User: How can a nanobody grip a surface where greasy isoleucines sit on strands among acidic and polar side chains? The target is a cupin type-2 domain-containing protein, possibly just one domain of it.

Target sequence: MKPINVKEKFKSFKAQWSPHQIAVVDNMQVLLAKLKDEFVWHKHEQEDELFFVQKGTLEMHFRDSIEIVNQGEIIVVPKGVEHCPKTQNGEEVHVLLFEKLDTKHTGNVIDKKTKTHYPKI

Starting nanobody: QVQLQESGGGLVQPGGSLRLSCAASGFTMSRALMRWYRQAPGEEREFVAFISSSGDRTNYADSVKGRFTISRDNGKNTLYLQMNSLKPEDTAVYFCVATRPGEPDSWGQGTQVTVSS

Folding the sequences together gives this model.
């Protein structure tokens, strides 16, 4: 098994709001995503989702609070909790996601940003 | 009705200081992210500073780092911007911006800051 360099993997794609799979661990996947501006409000009914900020500052909006996640910090969004990831001031934020396989990045919300298959890199 | 009222602007010489205030009414500031933006004539609005709802996280535009300090007093429902070592380039209308959870941004009307050489 060879180590995966997360910074180098981020260099291999430019698309925003497009999670890219870099590893599979049991029934879980490790995804990288580049975030900018705001996503859609959504929730994942059957799985938790971990965000690990690799670069920048993530604004995680919940219906009753807003959490600021700095580089090097994680936030776990429990199943059933509606959320909307946003970035500040037009900055691009890099995140590592950890979640079950077969998760849509928009949860149950169908939107032009919905992806049913993540590219492997 | 949500309202944001900026004050404390004015005319100041280069190297001087000003302290801006933004009084919030119609909502409790303690749950809102607060920001300052500025707009010079003929230019787009520019981010200046950000402070989290509890006040424990802040960020600044590179052009103001080390010179400006954002702060909040949730008990007084008020946001502040301390501006030190002012430059002519800081001349702008300064806007207070509130983001409440699940709501779009609310903008104040702005206060003029003029730094004359």

Advisor: It has to cover the nonpolar patch while leaving nearby polar groups with partners or access to water. All structures and binding effects here come from evaluating modelled interfaces, not from measurement. Numbering is sequential along each chain, with no antibody scheme.

At the start, the binder's Leu33, Phe50, Arg57 and Pro101 lie over the target's Ile66 and Ile68 between them. Its Arg35 and Arg57 form salt bridges with the target's Glu59 and Glu73, respectively, and its Arg31 hydrogen-bonds to the target's Asp64 backbone.

User: What does Gly102Tyr do in the binder's CDR3?

Advisor: Computed binding goes down. The glycine only grazes the target's Trp41, Phe62 and Arg63, and with tyrosine the complex has no reliable pose. The loop may need glycine's backbone freedom. The starting design remains the current lead.

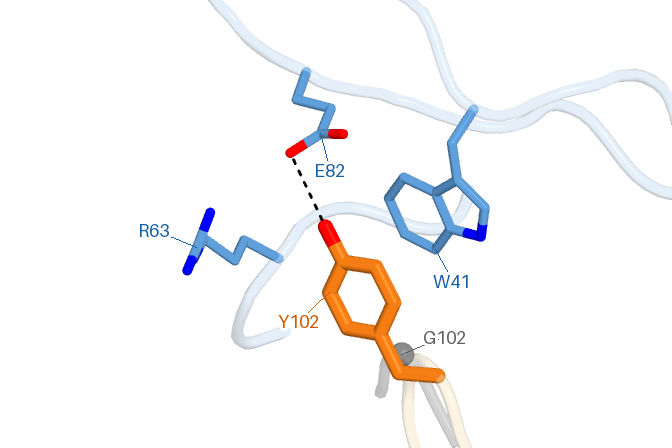
Gly102Tyr near the target's Trp41, Arg63 and Glu82, with the old side chain gray, the new one orange and target residues blue. In every panel, a dashed line is a polar contact in that particular model; a bond that most other predictions lack is treated as absent in the text.

User: And Pro101Tyr, next door?

Advisor: It is predicted to be strongly deleterious, so it is dropped. Proline rests against the target's Asp64, Ser65 and Ile66, whereas the tyrosine candidate cannot be placed with confidence. Proline's ring restrains the backbone, and that may shape CDR3 for this surface.

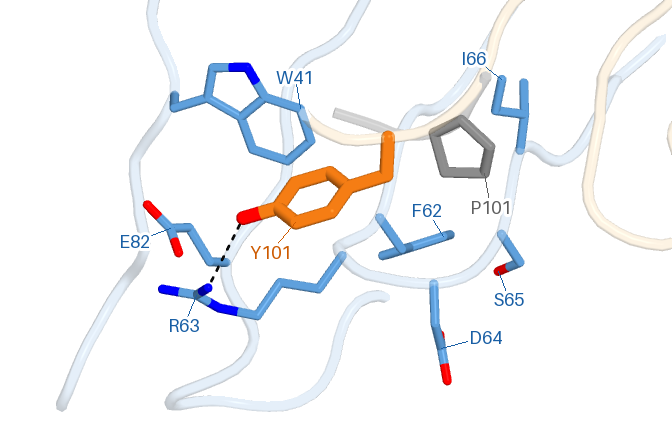
Pro101Tyr beside the target's Asp64, Ser65 and Ile66.

User: What about Ser52Gly in CDR2 with Pro101Arg?

Advisor: Computed binding falls sharply, and neither edit is kept. The serine only brushes the target's Ile68, while the proline is a close contact. No dependable pose emerges. Losing proline is a plausible cause, but the edits are not separated.

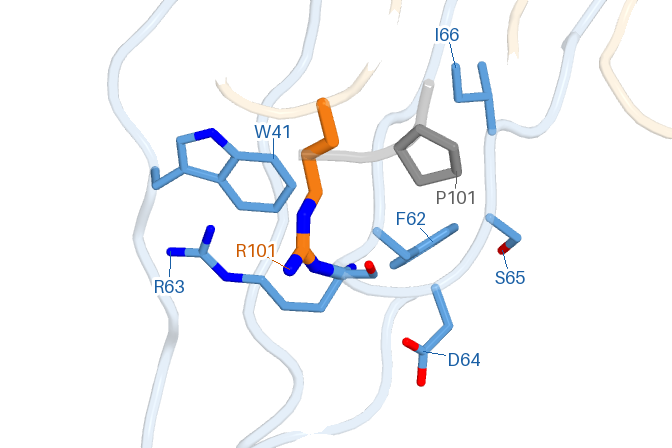
Pro101Arg with the target's Arg63, Asp64, Ser65 and Ile66.

User: How do Leu33Val in CDR1 and Arg57Lys in CDR2 fare?

Advisor: Computed binding goes up, and this candidate becomes the current lead. Leucine touches the target's Glu59, Ile66 and Ile68, while the shorter valine rests on Ile66. Lysine preserves arginine's contact with the target's Ile68, the hydrogen bond to its backbone and the Glu73 salt bridge, and also lies against Asn70. Valine may crowd the acid less, or lysine may fit better; neither can take the credit alone.

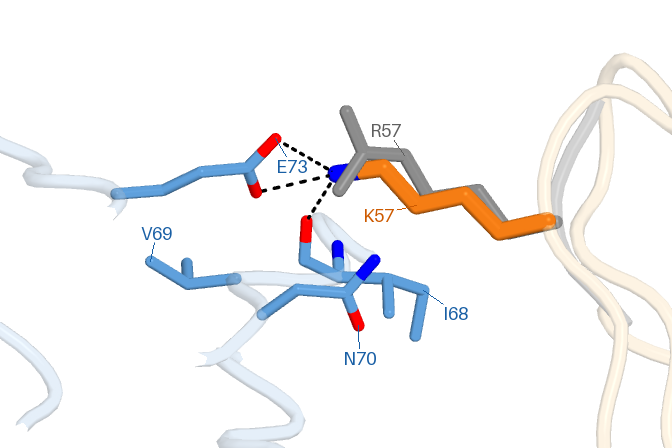
Arg57Lys among the target's Ile68, Val69, Asn70 and Glu73.

User: What happens with Pro101Ser and Gly102Leu together?

Advisor: The predicted effect is negative, so the current lead stands. Serine trades proline's packing for contact with the target's Trp41 and hydrogen bonds to His61 and the backbone of Phe62 and Ser65. Leucine settles against the target's Trp41 and Arg63. These new contacts apparently do not repay the loss of the proline–glycine pair.

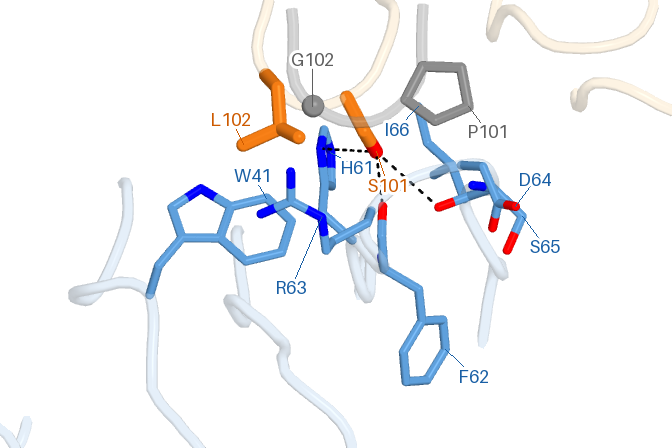
Pro101Ser and Gly102Leu near the target's Trp41, His61, Phe62, Arg63 and Ser65.

User: And Phe50Glu in CDR2?

Advisor: This edit is predicted to be beneficial and joins the current lead. Phenylalanine lies against the target's Ile68 and Gln88, whereas glutamate only skims Thr57 and Ile68. The gains appear elsewhere: the binder's Val33 reaches the target's Ile68, Arg35 meets Gln88, and framework Tyr37 hydrogen-bonds to Asn89. Removing the ring may let these neighbours settle closer.

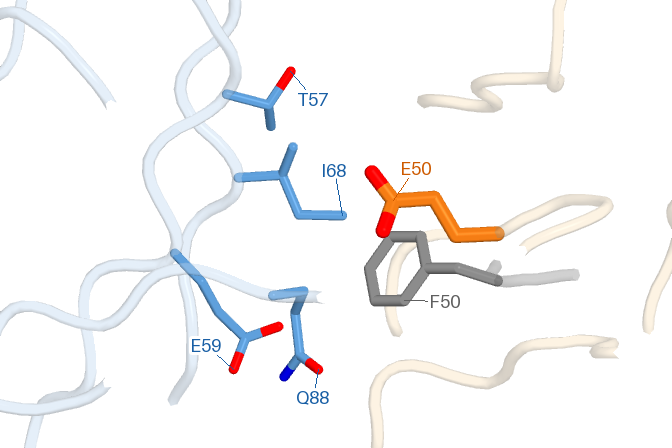
Phe50Glu beside the target's Thr57, Glu59, Ile68 and Gln88.

User: What does Pro101Leu do?

Advisor: Computed binding drops steeply, and proline stays. Leucine covers the same target residues, Asp64, Ser65 and Ile66. However, the binder's Arg31 loses its packing against Asp64, and a hydrogen bond that the current lead makes from its Gly102 backbone to the target's His61 disappears. This suggests that proline positions the loop as well as filling space.

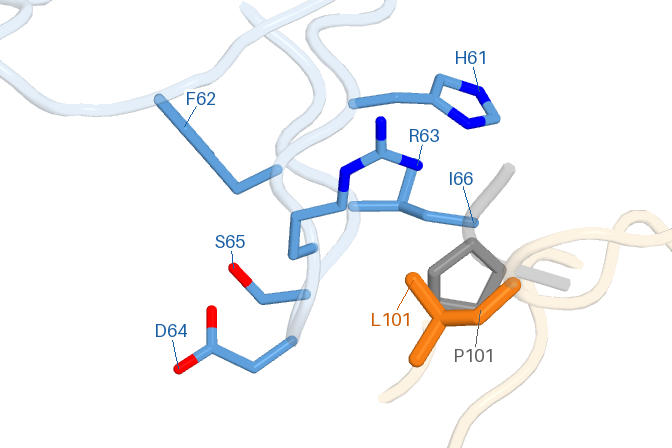
Pro101Leu near the target's His61, Asp64, Ser65 and Ile66.

User: How about Pro101Gly with Gly102Arg?

Advisor: The predicted effect is strongly negative, and both are discarded. In the current lead these positions supply the packing along the target's Asp64 to Ile66 and the bond to His61. The candidate has no trustworthy pose, perhaps because the loop's stiff position turns flexible and its flexible one gains bulk.

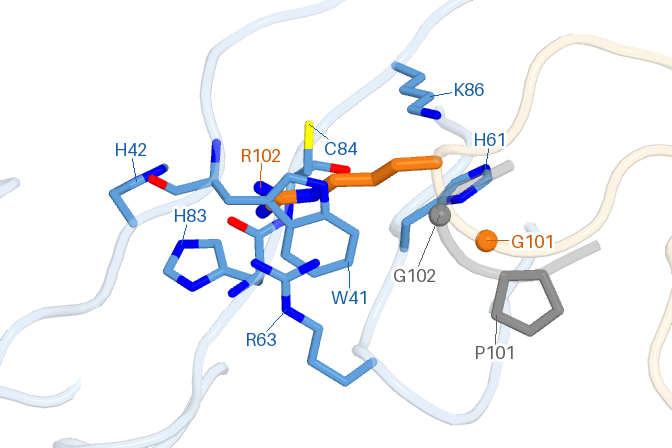
Pro101Gly and Gly102Arg, laid onto the earlier design's pose, near the target's Trp41, His61 and Arg63.

User: What about Asn59Gln in CDR2 and Thr99His in CDR3?

Advisor: The pair is predicted to be highly deleterious and is not kept. The binder's Asn59 hydrogen-bonds to the target's Asn70, and its Thr99 sits at the fringe of the target's Glu59, His61, Ile66 and Gln88. The candidate's placement is uncertain. A longer amide could miss its partner, or histidine could crowd the interface.

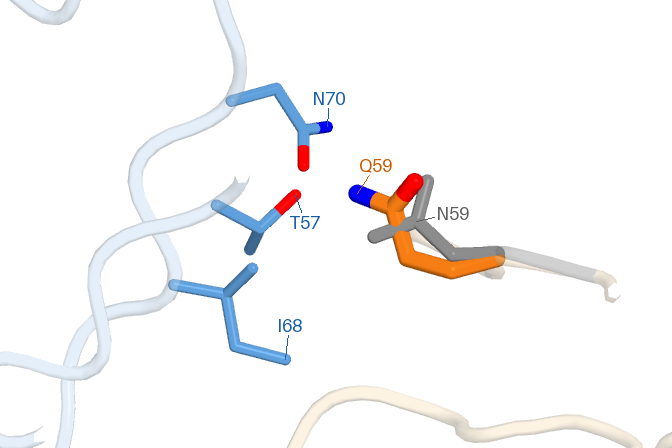
Asn59Gln, laid onto the earlier design's pose, with the target's Thr57, Ile68 and Asn70.

User: And Val33Trp with Pro101Thr?

Advisor: Computed binding goes far down, leaving the current lead unchanged. Valine and proline both bear on the target's Ile66, and valine on Ile68 too. With both replaced, the model finds no convincing arrangement. Tryptophan may be too large, though losing proline could be enough.

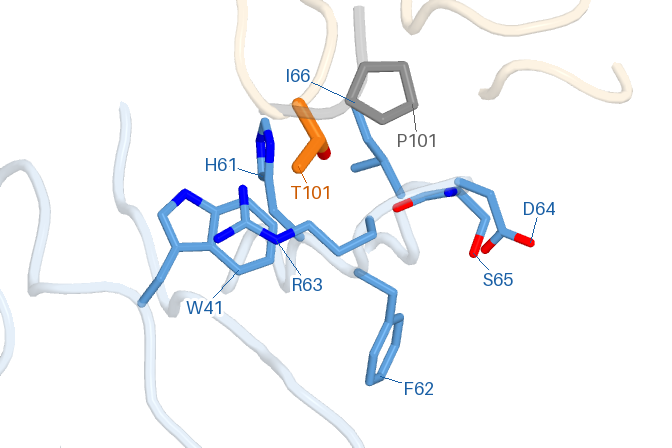
Pro101Thr, laid onto the earlier design's pose, by the target's Asp64, Ser65 and Ile66.

User: What do Arg100Ala and Gly102Tyr do in CDR3?

Advisor: Their predicted effect is negative, so neither carries forward. Arginine has only glancing contact with the target's His61 and Ile66, and alanine with Ile66. Tyrosine now lies against the target's Trp41 and Arg63 and hydrogen-bonds to Arg63, in place of glycine's backbone bond to His61. Since tyrosine alone also lowers computed binding, this looks like a poor exchange.

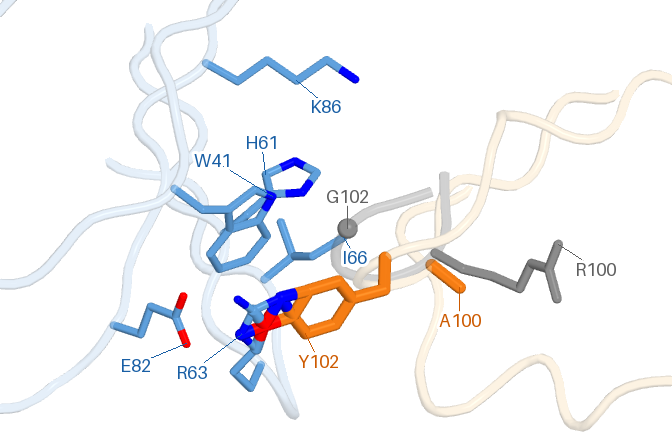
Gly102Tyr and Arg100Ala near the target's Trp41, His61, Arg63 and Ile66.

User: What about Met29Phe in CDR1 with Ser52Asn in CDR2?

Advisor: Computed binding rises, and both enter the current lead. Neither residue at binder position 29 has a lasting target contact, and asparagine, like serine, only brushes the target's Ile68. The binder's Arg31 even loses its packing and hydrogen bond at the target's Asp64. The contacts do not explain this gain.

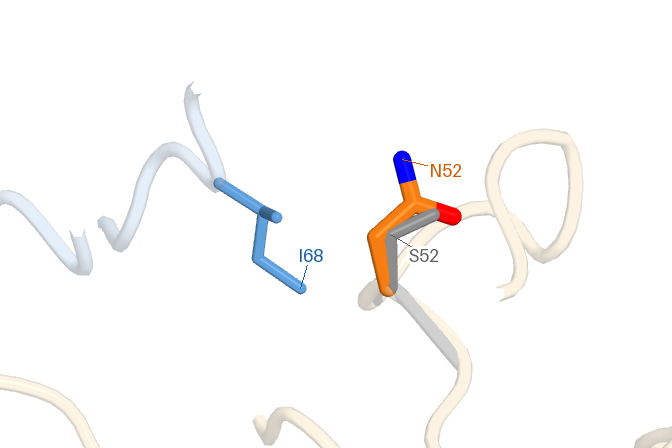
Ser52Asn beside the target's Ile68.

User: How do Arg31Lys in CDR1 and Gly102Pro fare?

Advisor: They are predicted to be strongly deleterious and are dropped. Lysine, like the arginine, is only loosely near the target's Asp64. Proline at 102 grazes the target's Arg63 and, having no backbone NH, cannot donate a hydrogen bond; the link to His61 is gone. That loss may outweigh the new contacts of the binder's Phe47 with the target's Asn89 and Pro101 with Arg63.

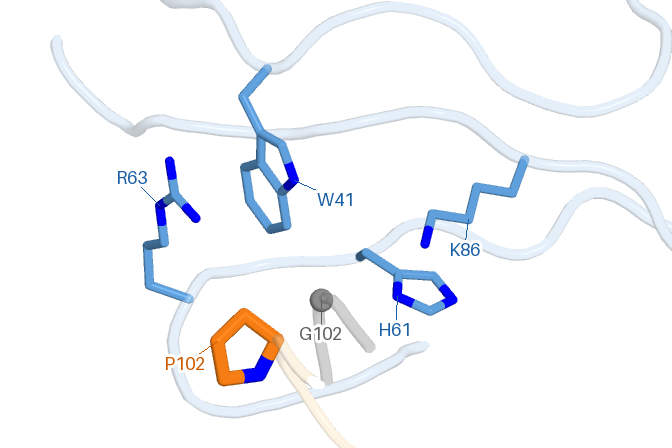
Gly102Pro near the target's Trp41, His61, Arg63 and Lys86.

User: And Thr99Ile with Pro101Asn?

Advisor: Computed binding decreases greatly, so the current lead holds. Threonine's contacts are light, but proline's along the target's Asp64 to Ile66 are close, and the candidate has no credible pose. This fits the other proline replacements, although isoleucine may contribute.

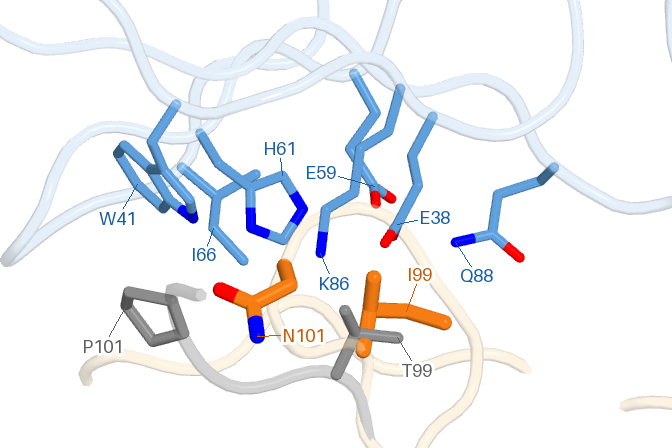
Pro101Asn and Thr99Ile, laid onto the earlier design's pose, near the target's Glu59, His61, Ile66 and Gln88.

User: What happens with Glu50Lys and Thr99Val?

Advisor: The predicted effect is large and negative, and neither is retained. The binder's Glu50 by now rests against the target's Ile68, with Thr99 still in light contact. No pose is well supported after the edits. Reversing the charge near the binder's own Arg35 could be unfavorable, as could removing threonine's hydroxyl.

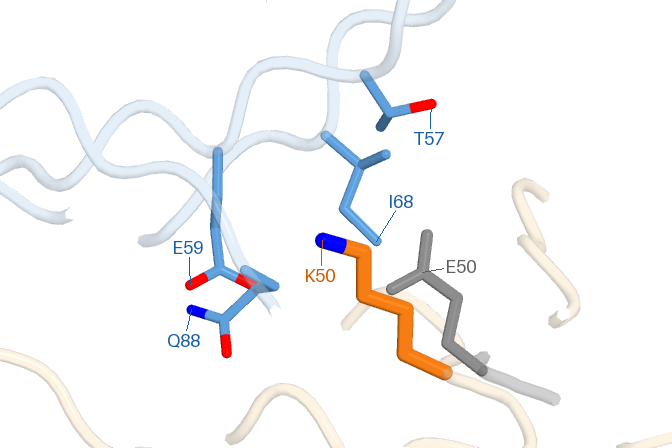
Glu50Lys with the target's Thr57, Glu59, Ile68 and Gln88.

User: What about Arg31Lys with Thr99Ile?

Advisor: Computed binding goes down, and the current lead stays. Lysine remains marginal at the target's Asp64. Isoleucine makes firmer contact with the target's Ile66, and the binder's Arg35 gains a hydrogen bond to Gln88, but Gly102 loses its bond to His61. The extra bulk may shift CDR3, though lysine's share is unknown.

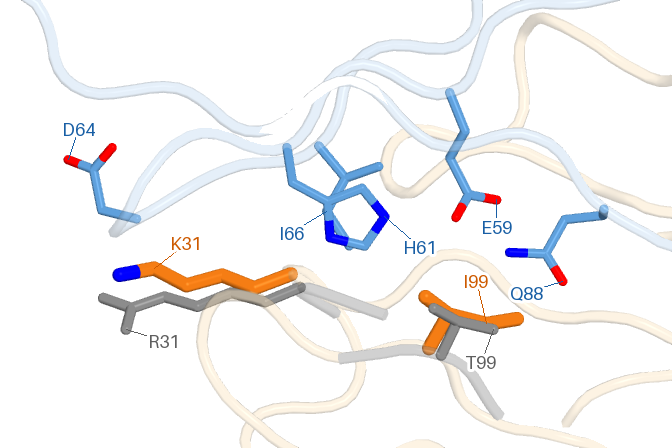
Thr99Ile and Arg31Lys near the target's Glu59, His61, Asp64, Ile66 and Gln88.

User: Which design comes out best, and what does this target want?

Advisor: The best carries Met29Phe, Leu33Val, Phe50Glu, Ser52Asn and Arg57Lys. Its computed binding is far above the starting design's, and its interface is modelled with confidence.

Final sequence: QVQLQESGGGLVQPGGSLRLSCAASGFTFSRAVMRWYRQAPGEEREFVAEINSSGDKTNYADSVKGRFTISRDNGKNTLYLQMNSLKPEDTAVYFCVATRPGEPDSWGQGTQVTVSS

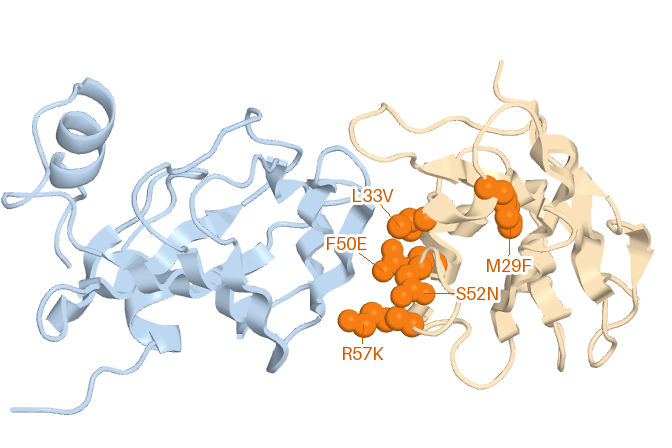
The whole final complex, with the target pale blue, the binder pale orange and side chains that differ from the start as orange spheres.

The predictions favor compact nonpolar cover for the target's Ile66 and Ile68, as the binder's Val33 provides, and glutamate over phenylalanine at binder position 50. Around that patch they favor matched polar partners: the binder's Arg35 for the target's Glu59, Lys57 for Glu73 and the Ile68 backbone, and Asn59 for Asn70. The binder's Tyr37 adds contact with the target's Asn89. Phe29 and Asn52 help as a pair, for unclear reasons.

In CDR3 they favor Pro101 against the target's Asp64, Ser65 and Ile66, followed by Gly102 with its backbone bonded to His61. Every candidate replacing either has lower computed binding. So does every one replacing the small, polar Thr99, though always alongside another edit. The predictions argue against adding bulk to this loop or trading its backbone shape for extra side-chain contacts.